# Recognition of a strand and helix surface on Shinella adenylate cyclase

The binder covers a patch of Shinella adenylate cyclase where strands expose aliphatic and aromatic side chains, bordered by charged loops and a helix with acidic residues. It is a minibinder of 63 residues that meets this surface with three helices and their adjoining loops.

Target sequence: MAKEIERKFLVSGQRWRTFADEGIAIRQAYIVAQDDRSLRVRIYGNGQARITLKVGHTALVRDEYEFEIDRDEAEDMLRHAIGNVIRKVRYKVPHEGHIWEVDVYEGVHRGLVIAEVELASIHDEPELPNWVGREVTGESQYSNQSMALGISEGARLHQLA

Starting binder: SYTPEEIERIAEGFLEVLAKDVRMFGPALKALFKEKYPELHAAIARLYLAEAKRAGVPPIDLR

Co-folded model of the target and the binder:
């Protein structure tokens, strides 16, 4: 099973757009979100939808399972979402042998731009683009779950970009 | 591509997560998983019905 290793950065400015693809709209929300388990629904602008189940045996180890679902059923599930429905556009940006994902948030997180890069191993050292800012890898306030569940107070914390 | 043991674990995970919002579990999961993931749907339905019986709660029909 492939291990997902990634680094996460804040982004400012628009210089990354020169090499970006056309982007894809994403709407996503949690149906259940707890420390050791969650259920997330995501709907893409191309009509695809997915449900992601995370369950753990301990606080440190969680299994992740993802399934394709019907878009209309996903829309119905979003009506029962806890917290916010996150809206963003995800762009792919090639840079020096890596593919960066740049998420431009909308709605309640408007103004936030986060870049992520998936690494082949812990020894993979990507060349950082000149348009990334502070590294926020592992900062909980920028996790998908925290951003969705930051209903009143937490939602304002991610505006530090 | 999941083994029977993996399917059982996944089904248990769905039940654990969805116990707090059974309204979402029945209609949406039944429609989505039965057609595309029949073994998973069957496992979820079996575990759900057993849990409803144990708790004394009338079950939603997942079949």
């Amino acid at each position: 099973m492939a291990k997902e290793i990634e680094r996460k950065f804040l982004v400012s400015g628009q210089r990354w757009r020169t090499f970006a693809d056309e982007g894809i709209a994403i709407r996503q929300a949690y149906i259940v979100a707890q420390d050791d388990r969650s259920l997330r629904v995501r709907i893409y602008g191309n009509g695809q939808a997915r449900i992601t189940l995370k369950v753990g045996h301990t606080a440190l180890v969680r299994d992740e399972y993802e399934f394709e679902i019907d878009r209309d059923e996903a829309e119905d599930m979003l009506r029962h979402a806890i917290g916010n429905v996150i809206r963003k556009v995800r762009y792919k940006v090639p840079h020096e042998g890596h593919i960066w994902e740049v998420d431009v948030y909308e709605g309640v997180h408007r103004g936030l731009v986060i870049a992520e890069v998936e690494l082949a191993s812990i020894h993979d050292e990507p060349e950082l683009p000149n348009w990334v800012g502070r590294e926020v890898t592992g900062e909980s306030q920028y996790s998908n779950q925290s951003m969705a569940l930051g209903i009143s107070e937490g939602a304002r914390l991610h505006q530090l970009a | 591509s999941y083994t029977p043991e993996e399917i059982e674990r996944i089904a248990e995970g769905f039940l654990e997560v969805l116990a707090k919002d059974v309204r979402m579990f029945g209609p949406a999961l039944k429609a989505l998983f039965k057609e595309k993931y029949p073994e998973l749907h069957a496992a979820i339905a079996r575990l759900y019905l057993a849990e409803a019986k144990r708790a004394g709660v009338p079950p939603i029909d997942l079949r």

Structures and outcomes alike are computed: a prediction, not an assay, decides each comparison. Every replacement is made in the binder, and each variant is compared with the parent sequence, the best design up to that point.

## The surface around target Phe67

What p.Leu32Ala is predicted to do to binding is weaken it greatly. Binder Leu32, in a loop, only grazes target Ile69, yet the alanine variant has no reliable pose. So slight a contact does not explain the loss; the leucine may help shape the binder itself.

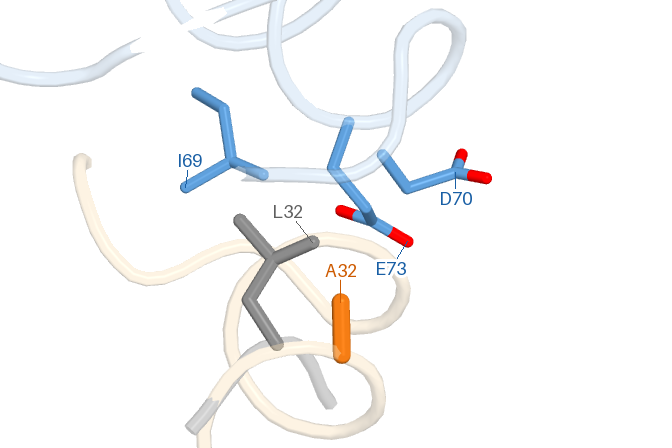
p.Leu32Ala laid onto the parent's pose near target Ile69, Asp70 and Glu73, with the old side chain gray, the new one orange and target residues blue. Dashes in these pictures mark polar contacts in a single prediction; the text counts only contacts that most of the models share.

With p.Tyr37Gln, predicted binding comes out weaker than for the parent sequence. The loop tyrosine rests on target Phe67 and hydrogen bonds to the backbone of target Glu68. Glutamine keeps the packing but loses the bond, perhaps because a flexible side chain positions its polar group less well than a ring does.

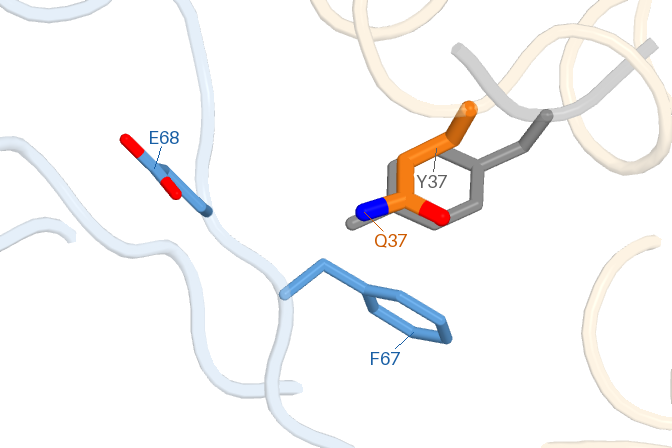
p.Tyr37Gln beside target Phe67 and Glu68.

The model suggests that p.Ile10Leu leaves affinity far lower than before. Binder Ile10, in helix 1, lies against target Tyr65 and Phe67, whereas the leucine variant cannot be placed with confidence. The two side chains are isomers, so the fit probably depends on where the chain branches.

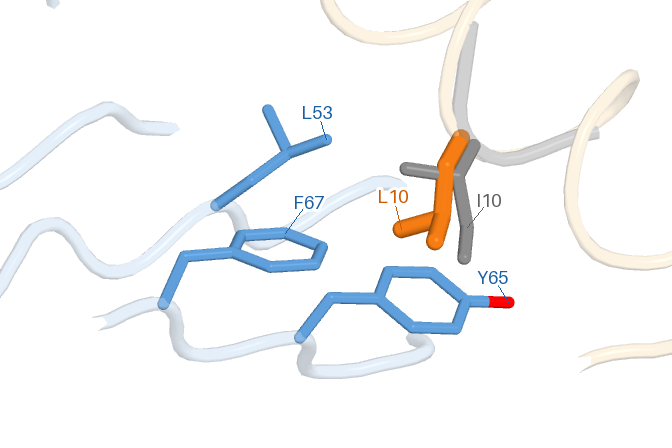
p.Ile10Leu laid onto the parent's pose near target Leu53, Tyr65 and Phe67.

After p.Tyr37His, the expected affinity is higher. Histidine, a smaller polar ring, preserves both the packing on target Phe67 and the bond to the target Glu68 backbone. These unchanged contacts do not explain the gain, although others rearrange, with binder Glu16 reaching target Arg37 and binder Phe25 reaching target Ile31 and His80. This variant becomes the parent sequence.

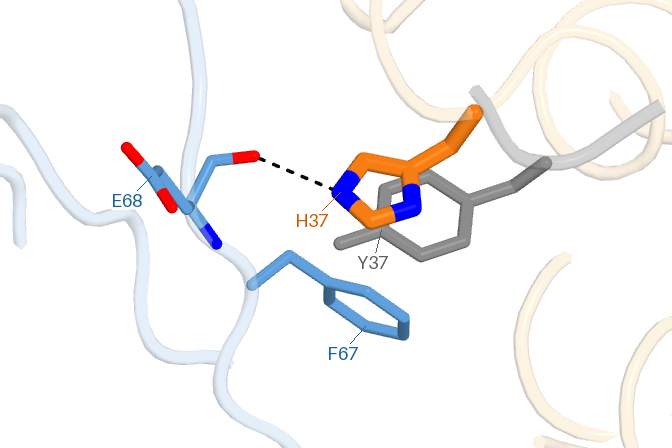
p.Tyr37His beside target Phe67 and Glu68.

In our computational screen, p.Phe33Asp is predicted to weaken binding greatly. The loop phenylalanine touches target Ile51, Phe67 and Ile69, and its backbone bonds to target Glu73. Aspartate holds no lasting contact, and the pose shifts. A short, negative side chain plausibly suits neither these nonpolar groups nor their acidic neighbors.

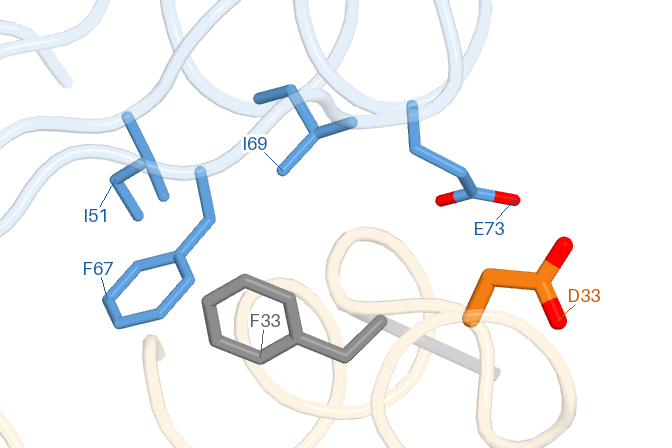
p.Phe33Asp with target Ile51, Phe67, Ile69 and Glu73.

## Across the strands and the target helix

Together, p.Val17Ala, p.Ala28Glu and p.Lys34Gly are predicted to weaken binding. In helix 1, valine touches target Val32, Arg37 and Leu53, while alanine reaches only Val32. In helix 2, Glu28 trades packing on target Asp76 for a hydrogen bond to target His80, and loop Gly34 loses a faint contact with target Glu73. Reduced nonpolar packing is a plausible cause, but no replacement is isolated.

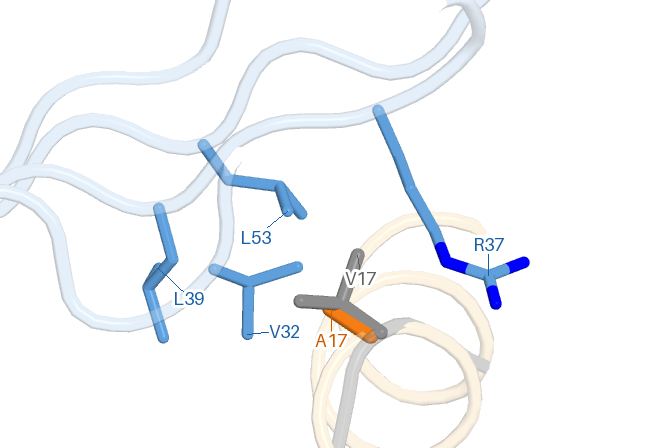
p.Val17Ala with target Val32, Arg37, Leu39 and Leu53.

With p.Tyr2Phe, computed binding comes out about equal to that of the parent sequence, which is retained. Near the binder's amino terminus, tyrosine touches target Phe67; phenylalanine adds target Tyr65 in a shifted pose. Contacts elsewhere are both gained and lost, and the hydroxyl appears dispensable.

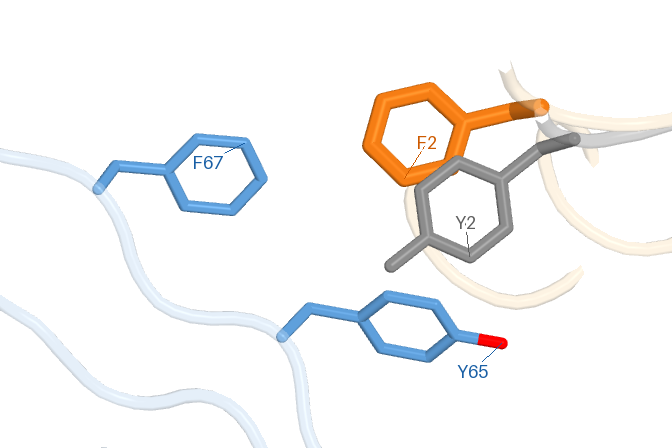
p.Tyr2Phe near target Tyr65 and Phe67, with the old binder laid onto the new pose.

The model suggests that p.Arg9Glu, p.Lys20Gly and p.Pro27Lys leave affinity far higher than before. In helix 1, Glu9 keeps arginine's hydrogen bond to target Tyr65 and adds packing there, despite lying near the like charge of target Asp63. Loop position 20 has no stable contact before or after. Proline 27 has none either, but lysine at this helix 2 position forms a salt bridge with target Asp76 and lies against target His80. Binder Met24 also settles onto target Ile31, Met77 and His80. The new charge pair is a likely contributor, though the credit cannot be divided. All three replacements are carried forward.

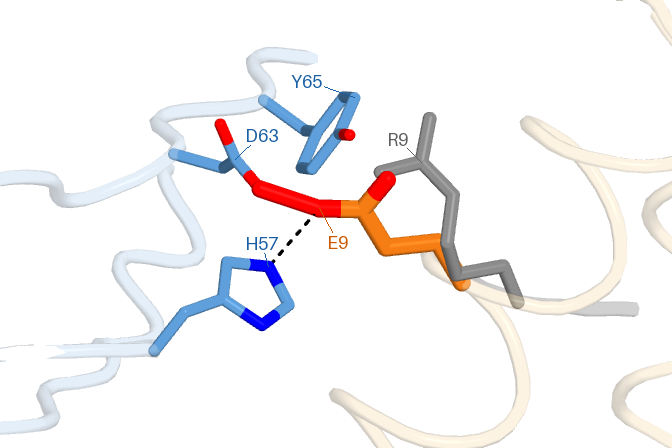
p.Arg9Glu with target His57, Asp63 and Tyr65.

## The patch at target Leu39

After p.Leu18Arg, the expected affinity is far lower. Binder Leu18, in helix 1, meets target Leu39, while arginine finds no consistent partner. A charged group is probably a poor match for this nonpolar spot.

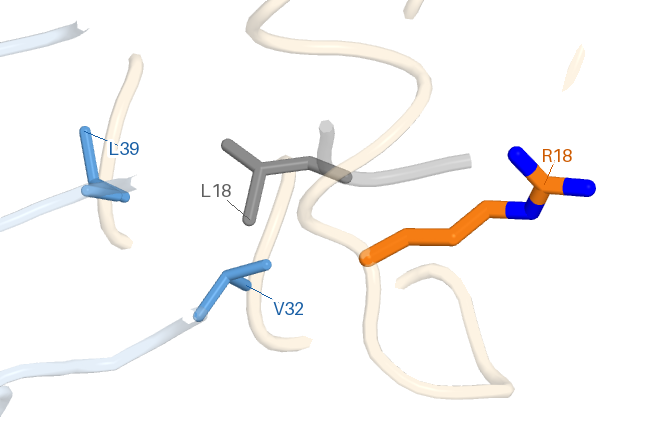
p.Leu18Arg near target Val32 and Leu39.

In the screen, p.Leu18Tyr is predicted to weaken binding greatly. Tyrosine still touches target Leu39, but binder Met24 loses target Met77. Contact alone is evidently not enough, and the position seems to prefer leucine's size and shape.

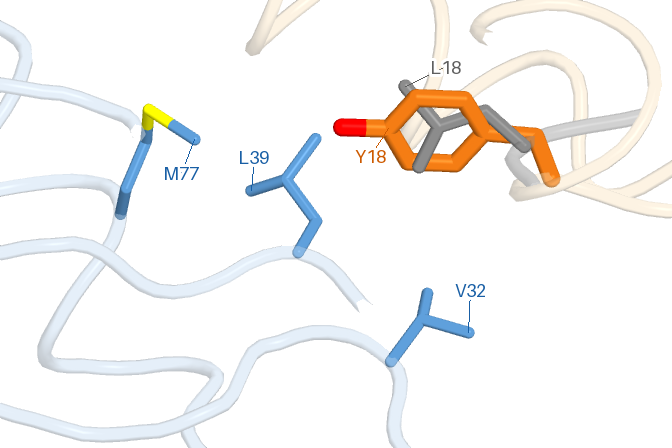
p.Leu18Tyr with target Val32, Leu39 and Met77.

The predicted effect of p.Glu9Lys, p.Leu18Arg and p.Leu32Arg is to weaken binding severely. In the parent sequence these positions touch target Tyr65, Leu39 and Phe67, respectively; the variant has no dependable pose. Arg18 is already damaging alone, so little can be inferred about the other two.

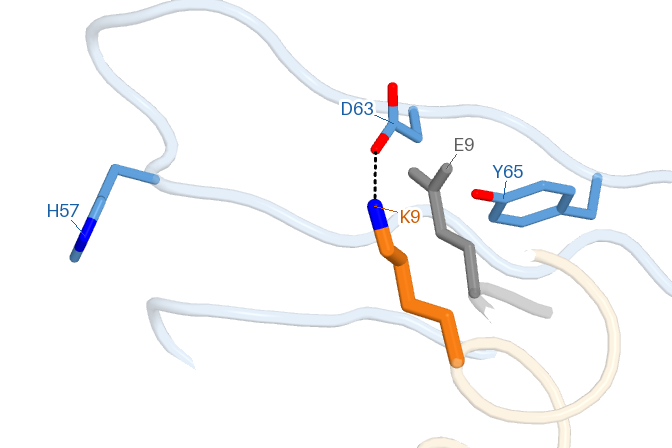
p.Glu9Lys near target His57, Asp63 and Tyr65.

## From target Tyr65 to Asp70

With p.Ala28Thr, p.Leu32Thr and p.Phe33Tyr, modelled binding comes out far weaker than for the parent sequence. Thr28 firms up a faint contact with target Met77, and Tyr33 keeps phenylalanine's present contacts with target Glu68, Ile69 and Asp70. Thr32, shorter and more polar than leucine, only brushes target Phe67. That lost packing is a possible cause.

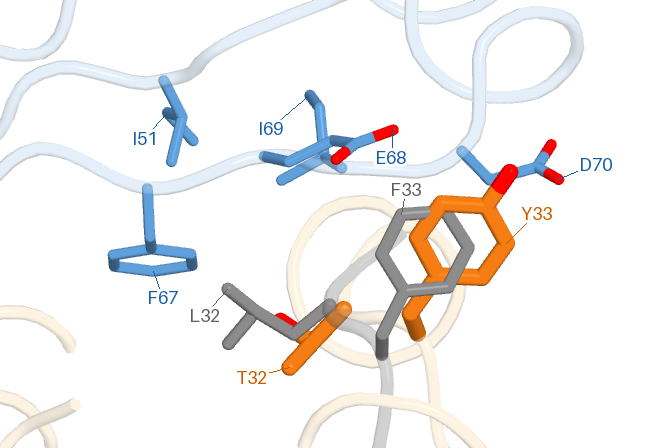
p.Phe33Tyr and p.Leu32Thr with target Ile51, Phe67, Glu68, Ile69 and Asp70.

The model suggests that p.Glu9Asn, p.Ile10Phe and p.Leu18Val leave affinity far lower than before. Asn9 loses the bond to target Tyr65, and Val18 falls short of target Leu39. Phe10 adds target Leu53 to its partners, but binder Phe14 loses target Phe67, which may reflect crowding. Any of the three could contribute.

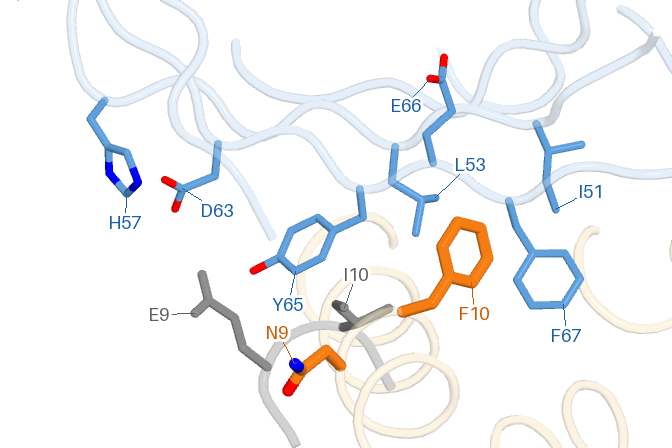
p.Ile10Phe and p.Glu9Asn amid target residues including Leu53, Asp63, Tyr65 and Phe67.

After p.Ile10Pro, p.Glu16Asp and p.Lys30Glu, the expected affinity is far lower, and no credible pose emerges. Proline probably distorts helix 1 where isoleucine meets target Tyr65 and Phe67. Aspartate shortens the side chain that pairs with target Arg37, and Glu30 reverses the helix 2 charge that pairs with target Glu73. Their effects cannot be separated.

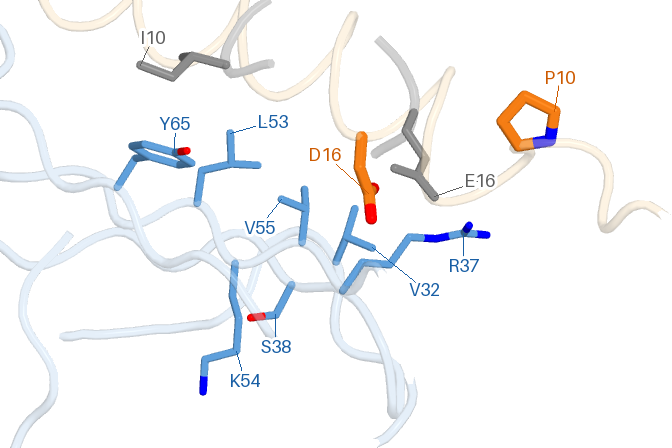
p.Ile10Pro and p.Glu16Asp laid onto the parent's pose near target residues including Arg37, Leu53, Val55 and Tyr65.

In the screen, p.Phe33Tyr alone is predicted to leave binding essentially unchanged, and the parent sequence stays. Either ring lies along target Glu68, Ile69 and Asp70. This tolerance points to Thr28, Thr32 or both as the likely trouble in the earlier combination.

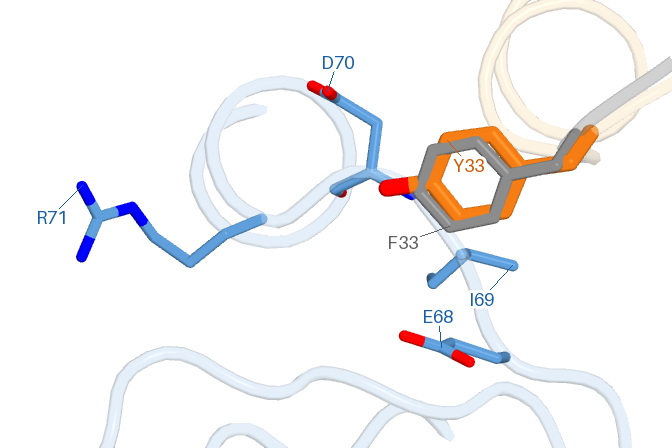
p.Phe33Tyr beside target Glu68, Ile69, Asp70 and Arg71.

## The charged rim facing helix 1

What p.Glu9Lys, p.Glu16Ser and p.Leu40Lys are predicted to do to binding is weaken it. Lys9 scarcely reaches target Tyr65, although its charge might be expected to suit target Asp63. Ser16 reduces the salt bridge with target Arg37 to a hydrogen bond, and Lys40, in helix 3, gives up leucine's contact with target Phe67. The loss may be shared among them.

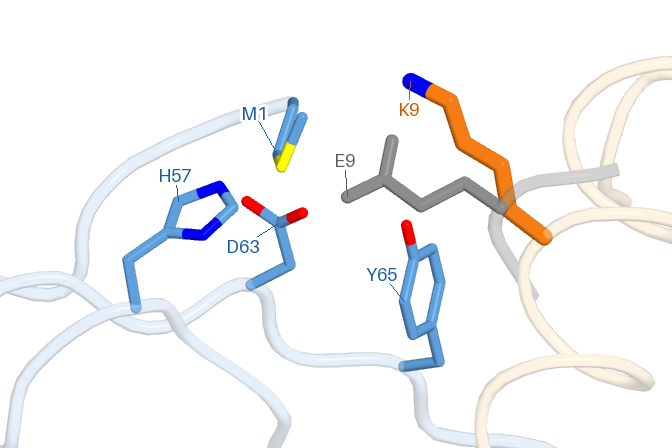
p.Glu9Lys with target Met1, His57, Asp63 and Tyr65.

With p.Gly13Ala, p.Glu16Lys and p.Ala19Gly, predicted binding comes out stronger than for the parent sequence. Glycine 13 only skims target Leu53 and Val55, whereas alanine rests on target Tyr65 and may also steady helix 1. Lys16 exchanges the salt bridge with target Arg37 for one with target Asp36 and lies against target Val55, so this rim offers a partner for either charge. Loop position 19 has no regular contact before or after. The three are carried forward together, their individual shares unknown.

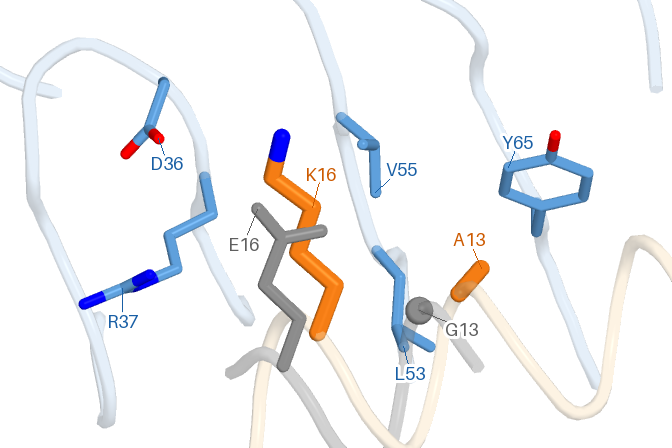
p.Glu16Lys and p.Gly13Ala with target Asp36, Arg37, Leu53, Val55 and Tyr65.

## The interface as a whole

This last variant is the best overall, with a confidently modelled interface and far stronger predicted binding than the starting design. It carries p.Arg9Glu, p.Gly13Ala, p.Glu16Lys, p.Ala19Gly, p.Lys20Gly, p.Pro27Lys and p.Tyr37His.

Final binder: SYTPEEIEEIAEAFLKVLGGDVRMFGKALKALFKEKHPELHAAIARLYLAEAKRAGVPPIDLR

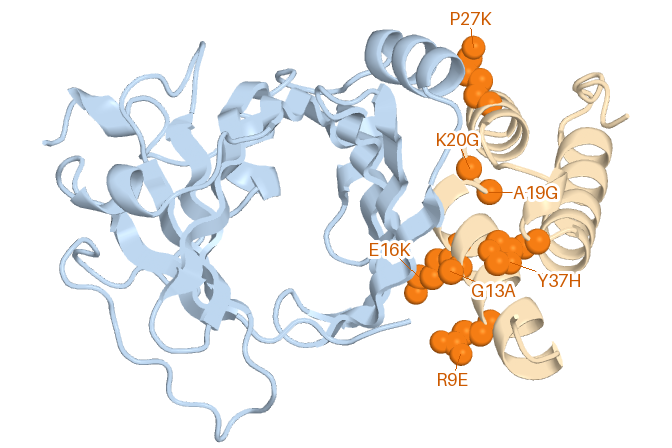
The final complex, with the target pale blue, the binder pale orange and side chains that differ from the start as orange spheres.

The predictions favor closely fitted nonpolar side chains over the target's strands: binder Ile10 against target Tyr65 and Phe67, and binder Leu18 against target Leu39. Binder Phe14, Val17, Met24 and Leu40 extend this surface, though none is tested alone. The binder's loop favors leucine at 32, an aromatic ring at 33 and histidine at 37, although His37 has no listed contact in the final model.

At the rim, the favored design pairs binder Lys16, Lys27, Lys30 and Lys36 with target Asp36, Asp76, Glu73 and Glu68, respectively, and sets binder Glu9 and Ala13 against target Tyr65. The evidence for these is less direct, coming from combined replacements or modelled contacts alone. The predictions argue against charge at binder positions 18 and 33, a bulky ring at 18, a shortened side chain at 32, glutamine at 37, and even the conservative exchange of isoleucine for leucine at 10.